The target is the MIP18 family-like domain-containing protein.

Target sequence: MISEKLILTALKHVLDPEIGINIVDLGLIYEVKVENGDVHIKMTMTTPGCPLHASISKGAEEAVKQLPGVDSVKVDLVWAPPWTPDRLSDWAKKQLGR

Starting nanobody sequence: QVQLQESGGGLVQAGSSLRLACAATGSISDLDSIGWYRQAPGKQRGMVAIIYSNGSTRYADSVKGRFTISRDNAKNTVYLQMNSLKPEDTATYYCHAVNVYIRGPHYGSIDYWGQGTQVTVSS

Every structure and outcome here reflects a computed prediction of the interface, not a laboratory measurement.

The first trial changes the binder's CDR2 tyrosine 52 to serine, removing a ring that lies against target Leu6, Thr9, Ala10 and Leu67. The design ranks far lower than the start, which remains the running best. It can no longer be placed confidently on the target, probably because serine is too small and polar to cover this largely hydrophobic patch.

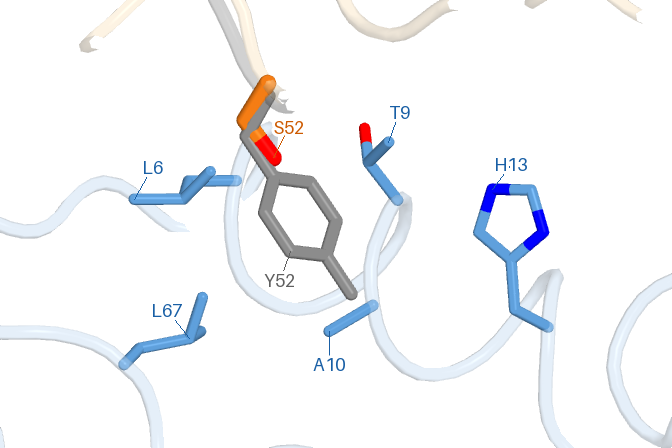
Tyrosine 52 (old side chain, gray) to serine (new, orange), overlaid on the earlier pose, with target Leu6, Thr9, Ala10, His13 and Leu67 (blue). The close-ups each come from a single predicted structure, whose polar contacts are dashed; the description keeps to bonds found in a majority of the models.

Trial 2 changes CDR1 serine 33 to aspartate, at a position that hydrogen-bonds to target His13. The modelled interaction gets weaker. Aspartate keeps the bond and adds packing against target Thr9 and His13, so the contacts alone do not explain the drop; partly burying a charge may be the cost.

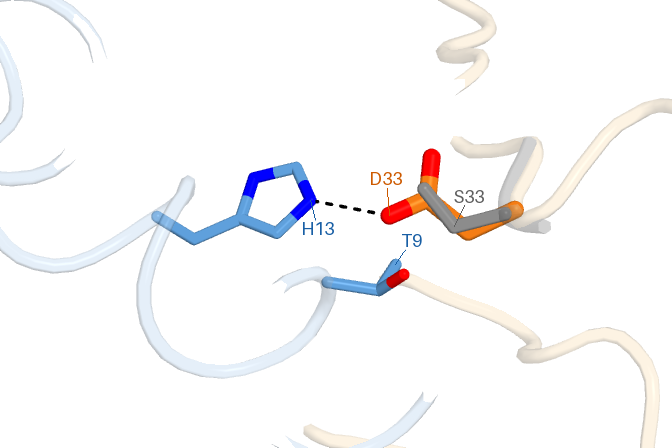
Serine 33 to aspartate, beside target Thr9 and His13.

In trial 3, the edit is isoleucine 102 to asparagine, where CDR3 rests on target Glu4. The ranking is essentially unchanged, and the edit is not kept. Asparagine only grazes that glutamate, suggesting that the isoleucine's packing contributes little.

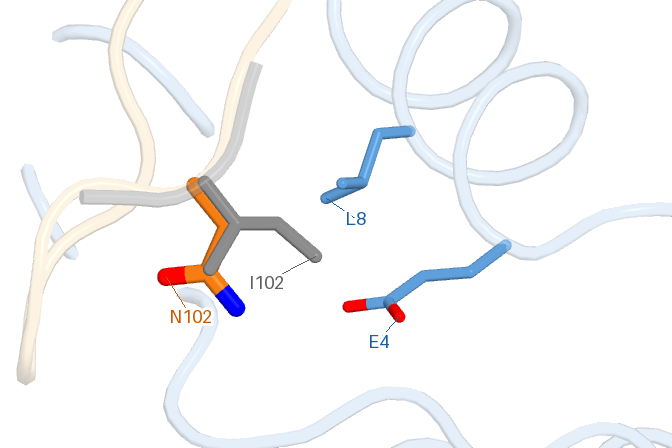
Isoleucine 102 to asparagine, with target Glu4 and Leu8.

Trial 4 changes valine 100 to threonine, isoleucine 102 to aspartate and tyrosine 107 to tryptophan, all in CDR3. On the target, the valine touches Lys5 and Leu8 and the isoleucine Glu4, while the tyrosine lies against Leu8, Ile29 and Glu31 and hydrogen-bonds to Glu4 and the Val32 backbone. Together the edits are predicted to diminish binding. Threonine keeps target Leu8 and bonds to Thr9, aspartate finds no lasting partner, and tryptophan retains only Leu8. Losing the tyrosine's hydrogen bonds may matter, though no edit is isolated.

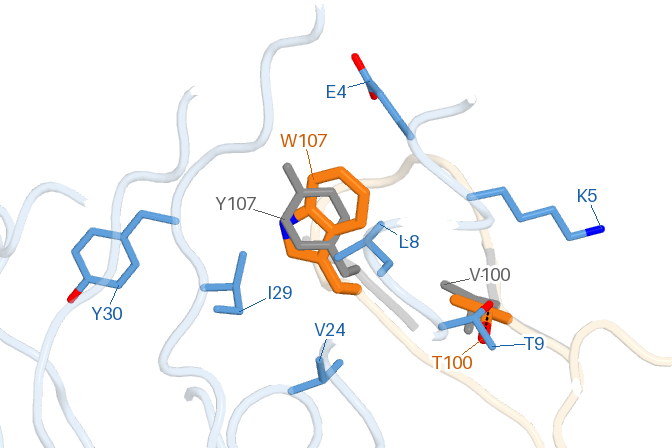
Tyrosine 107 to tryptophan and valine 100 to threonine, near target Glu4, Lys5, Leu8, Thr9 and Ile29.

Trial 5 combines serine 33 to histidine, tyrosine 52 to isoleucine and CDR2 arginine 58 to tyrosine. The serine bonds to target His13, the original tyrosine covers the hydrophobic patch, and the arginine bonds to the target's Ala10 backbone and touches Ala63. This variant ranks far worse. No reliable binding arrangement emerges; crowding at the histidine, lost aromatic packing or a lost backbone bond could each contribute.

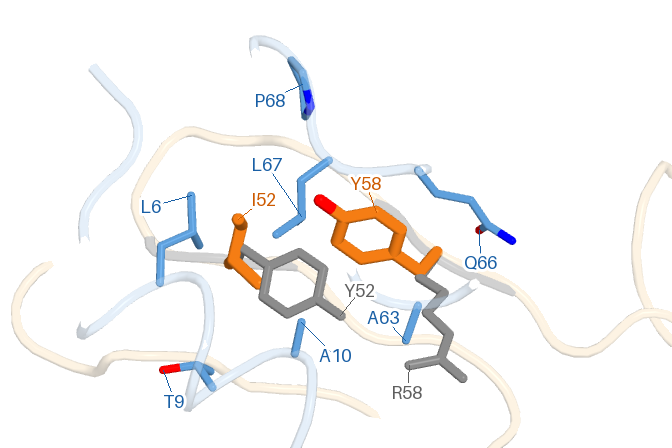
Arginine 58 to tyrosine and tyrosine 52 to isoleucine, overlaid on the earlier pose near target Leu6, Ala10, Ala63 and Leu67.

Trial 6 changes histidine 96 to tyrosine and valine 100 to leucine in CDR3. The histidine only brushes target His13, while the valine sits against target Lys5 and Leu8. The modelled interaction gets much weaker, and the binder's placement becomes uncertain. Both replacements are larger, so space may be limiting.

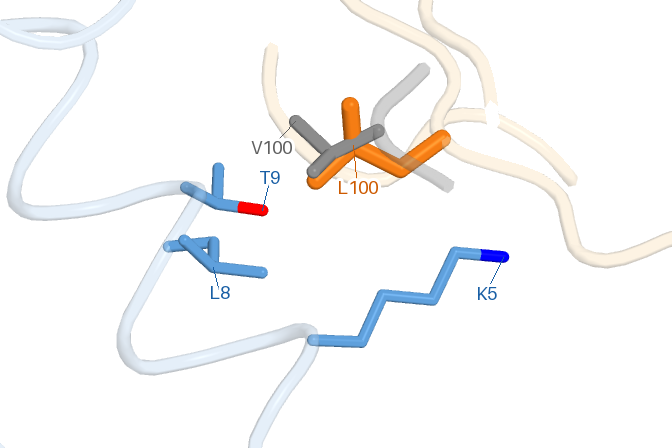
Valine 100 to leucine, superimposed on the earlier pose beside target Lys5, Leu8 and Thr9.

Trial 7 takes tyrosine 52 to histidine on the hydrophobic patch, CDR2 serine 56 to valine against target Pro68, and CDR3 serine 109 to phenylalanine. The latter serine touches and hydrogen-bonds to target Lys12. The result ranks far lower, without a dependable pose. Plausibly histidine covers the patch poorly, and phenylalanine has no hydroxyl to offer the lysine.

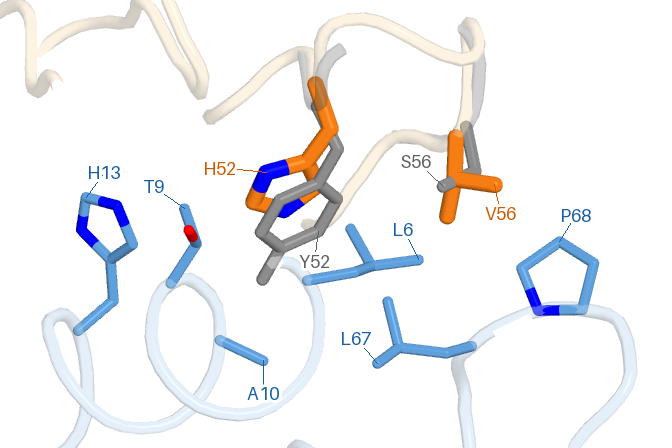
Tyrosine 52 to histidine and serine 56 to valine, overlaid on the earlier pose near target Leu6, Leu67 and Pro68.

Trial 8 pairs CDR1 aspartate 32 to threonine with CDR3 valine 98 to histidine. The aspartate lies against target Lys5 and Thr9, forming a salt bridge with the lysine, and the valine touches target Lys12. The pair is predicted to diminish binding sharply. With no trustworthy pose, the missing negative charge and the histidine's bulk are both possible causes.

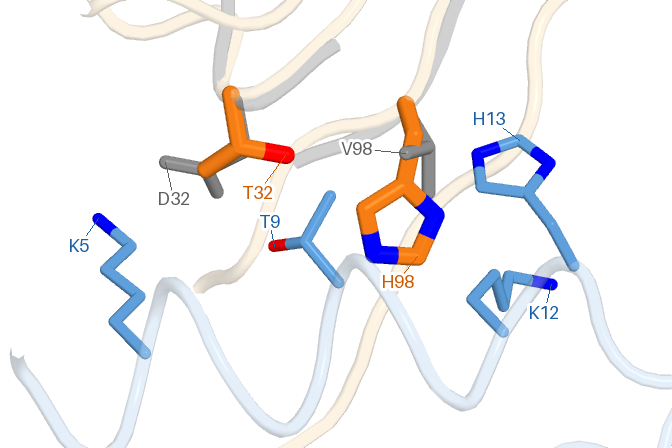
Aspartate 32 to threonine and valine 98 to histidine, set on the earlier pose with target Lys5, Thr9, Lys12 and His13.

In trial 9, histidine 96 to leucine accompanies serine 109 to phenylalanine, replacing residues that respectively skim target His13 and bond to target Lys12. The design ranks far worse and has no convincing placement. It shares the phenylalanine with trial 7, which casts suspicion on that edit without isolating it.

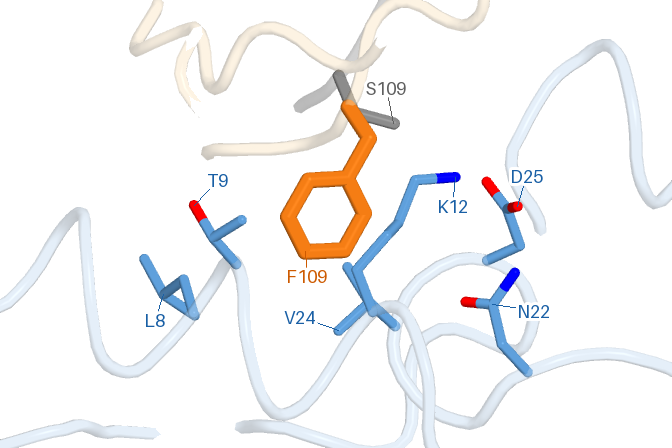
Serine 109 to phenylalanine, overlaid on the earlier pose near target Lys12, Asn22, Val24 and Asp25.

Trial 10 changes aspartate 32 to methionine, CDR2 isoleucine 50 to leucine and isoleucine 102 to serine. The aspartate pairs with target Lys5, and the isoleucines touch target His13 and Glu4, respectively. The modelled interaction weakens greatly, leaving the new contacts unresolved. Methionine cannot form the salt bridge, which is one plausible reason.

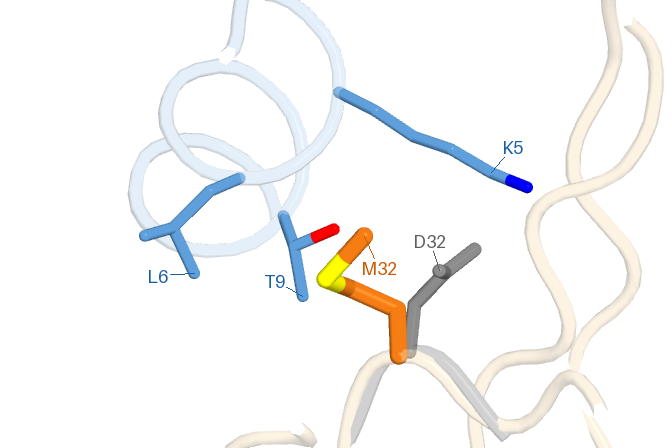
Aspartate 32 to methionine, superimposed on the earlier pose with target Lys5, Leu6 and Thr9.

Trial 11 changes serine 33 to threonine and tyrosine 107 to phenylalanine. The serine hydrogen-bonds to target His13, and the tyrosine to target Glu4 and the Val32 backbone. This design ranks far lower, and its position on the target is uncertain. Only a methyl is added and a hydroxyl removed, suggesting that at least one site has exacting requirements.

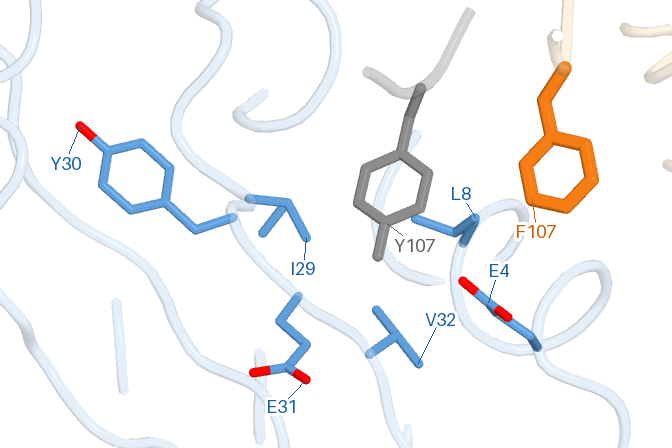
Tyrosine 107 to phenylalanine, overlaid on the earlier pose near target Glu4, Leu8, Ile29 and Val32.

Trial 12 takes serine 33 to glutamate, tyrosine 52 to asparagine and serine 109 to aspartate, at positions contacting the target's His13, hydrophobic patch and Lys12, respectively. Predicted binding diminishes greatly, and no pose is well supported. The result echoes the penalties for an acid at binder position 33 and a small polar residue at 52, though individual effects cannot be separated.

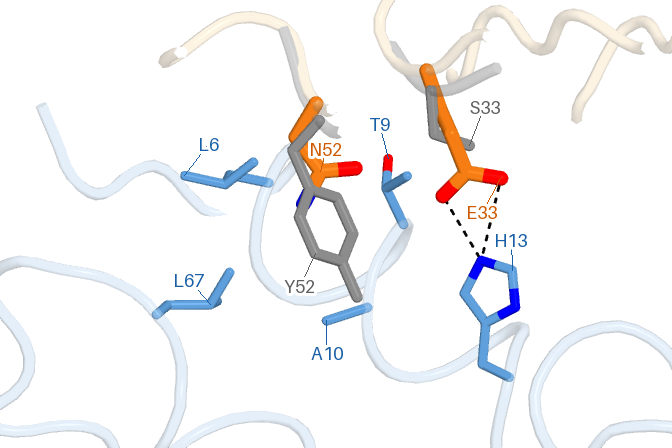
Tyrosine 52 to asparagine and serine 33 to glutamate, with target Leu6, Thr9, Ala10, His13 and Leu67.

Trial 13 combines isoleucine 50 to alanine, CDR2 asparagine 54 to histidine and CDR3 aspartate 111 to alanine. On the target, the isoleucine touches His13, the asparagine grazes Leu6 and Pro68, and the aspartate forms a salt bridge with Lys12 while lying near the like-charged Asp25. The combination ranks far worse and cannot be positioned reliably. Lost packing and charge pairing may outweigh any relief from repulsion.

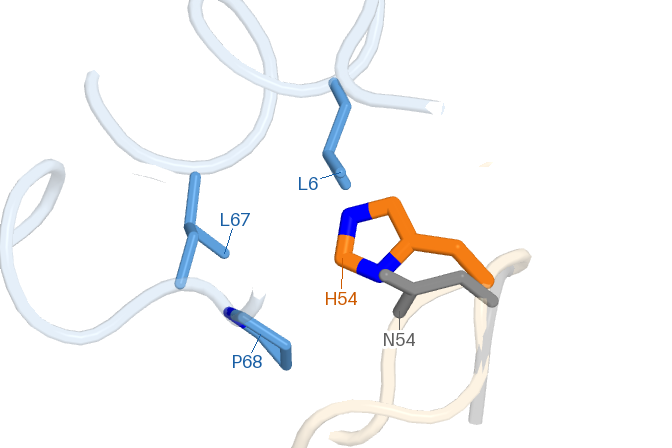
Asparagine 54 to histidine, set on the earlier pose beside target Leu6, Leu67 and Pro68.

Trial 14 changes only isoleucine 50 to leucine, against target His13. The design ranks higher and becomes the running best. Leucine keeps that contact, while binder Val100 loses its packing with target Leu8, and binder Tyr107 with target Glu31. These contacts do not explain the gain; leucine's different branching may fit the histidine better. The drop in trial 10 therefore probably involves its other edits.

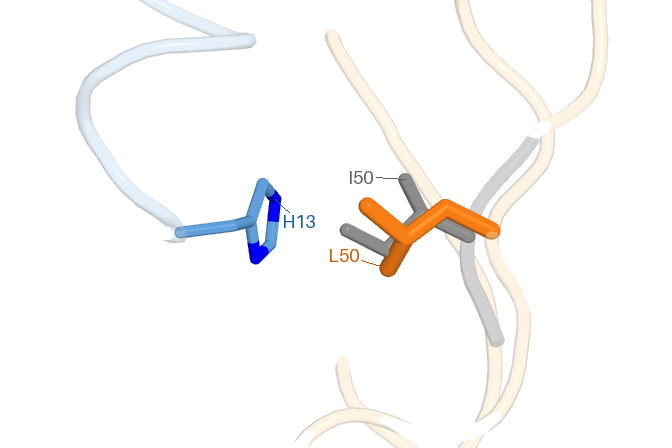
Isoleucine 50 to leucine, beside target His13.

Building on that design, trial 15 changes valine 98 to serine and proline 105 to glycine in CDR3. The valine rests on target Lys12, while the proline has no persistent target contact. The modelled interaction gets stronger, and both edits join the running best. Serine hardly reaches the lysine and glycine stays uninvolved, but binder Val100 gains packing against target Leu8 and Lys12, and binder Ser109 gains a backbone hydrogen bond to target Asp25. A less crowded or more flexible loop may settle more closely, though neither edit can be credited alone.

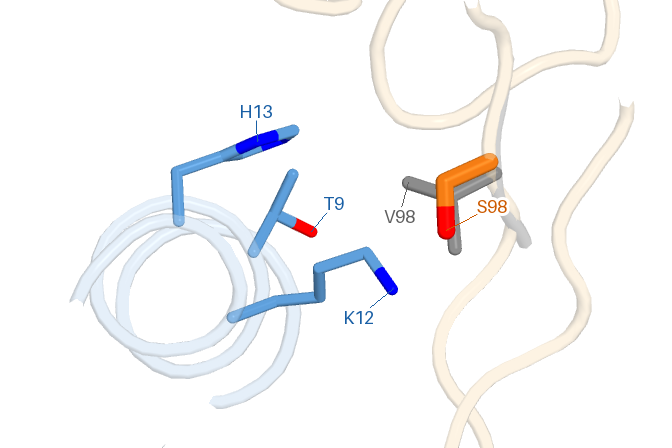
Valine 98 to serine, with target Thr9, Lys12 and His13.

Trial 16 adds isoleucine 28 to leucine in CDR1, with isoleucine 102 to serine and histidine 106 to arginine in CDR3. Binder Ile28 makes no consistent target contact, Ile102 now touches target Glu4 and Leu8, and the histidine brushes target Asp86. The edits are predicted to boost binding over the running best, and all are kept. Neither leucine nor serine steadily engages the target, but arginine lies along target Arg87, hydrogen-bonds to the Leu88 backbone and forms a salt bridge with Asp90. Its reach and charge plausibly help despite the nearby positive target Lys93, although it is not tested alone.

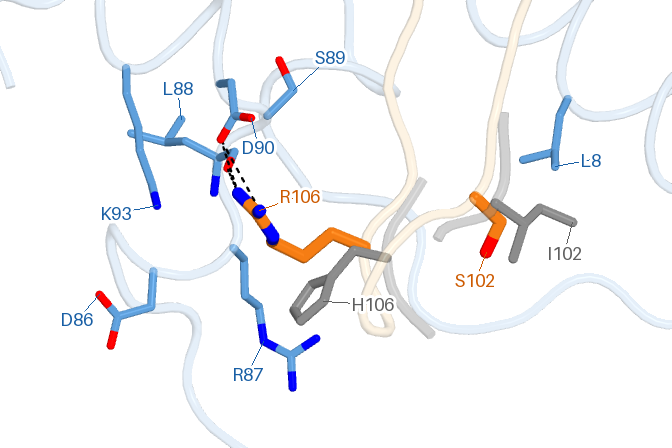
Histidine 106 to arginine and isoleucine 102 to serine, with target Leu8, Asp86, Arg87, Leu88, Asp90 and Lys93.

The best design overall comes from trial 16 and carries Leu28, Leu50, Ser98, Ser102, Gly105 and Arg106. It ranks far higher than the start, with a confidently predicted interface.

Final sequence: QVQLQESGGGLVQAGSSLRLACAATGSLSDLDSIGWYRQAPGKQRGMVALIYSNGSTRYADSVKGRFTISRDNAKNTVYLQMNSLKPEDTATYYCHASNVYSRGGRYGSIDYWGQGTQVTVSS

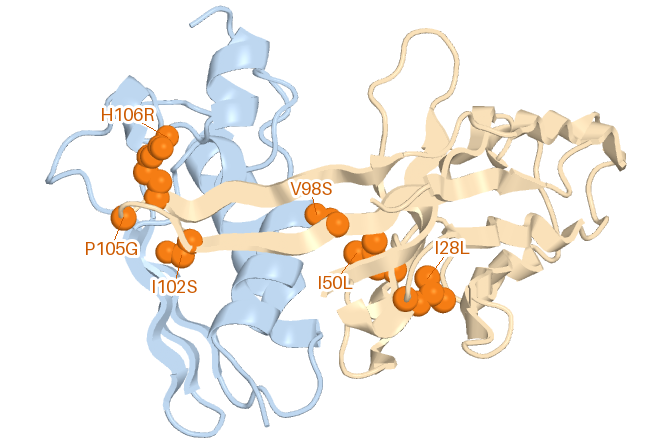
The final complex, with the target pale blue, the binder pale orange and side chains differing from the start as orange spheres.

For this target, the predictions favor an aromatic binder Tyr52 over the target's Leu6, Thr9, Ala10 and Leu67, the clearest requirement shown by a single edit. Around target His13, they prefer leucine to isoleucine at binder position 50 and small, neutral serine to aspartate at 33, alongside a hydrogen bond from the unedited framework Tyr37.

On the less direct evidence of combined edits, they favor keeping binder Asp32 opposite target Lys5, binder Ser109 and Asp111 at target Lys12, a compact binder Val100 against target Leu8, and binder Tyr107 bonded to target Glu4. They also favor a CDR3 carrying Ser98 with Gly105, and Arg106 reaching target Asp90, while binder position 102 appears tolerant. The changes to avoid, by these predictions, are shrinking binder Tyr52, placing an acid at 33 and, more tentatively, removing the lysines' acidic partners, stripping the hydroxyl from 107 or adding bulk at 98, 100 or 109.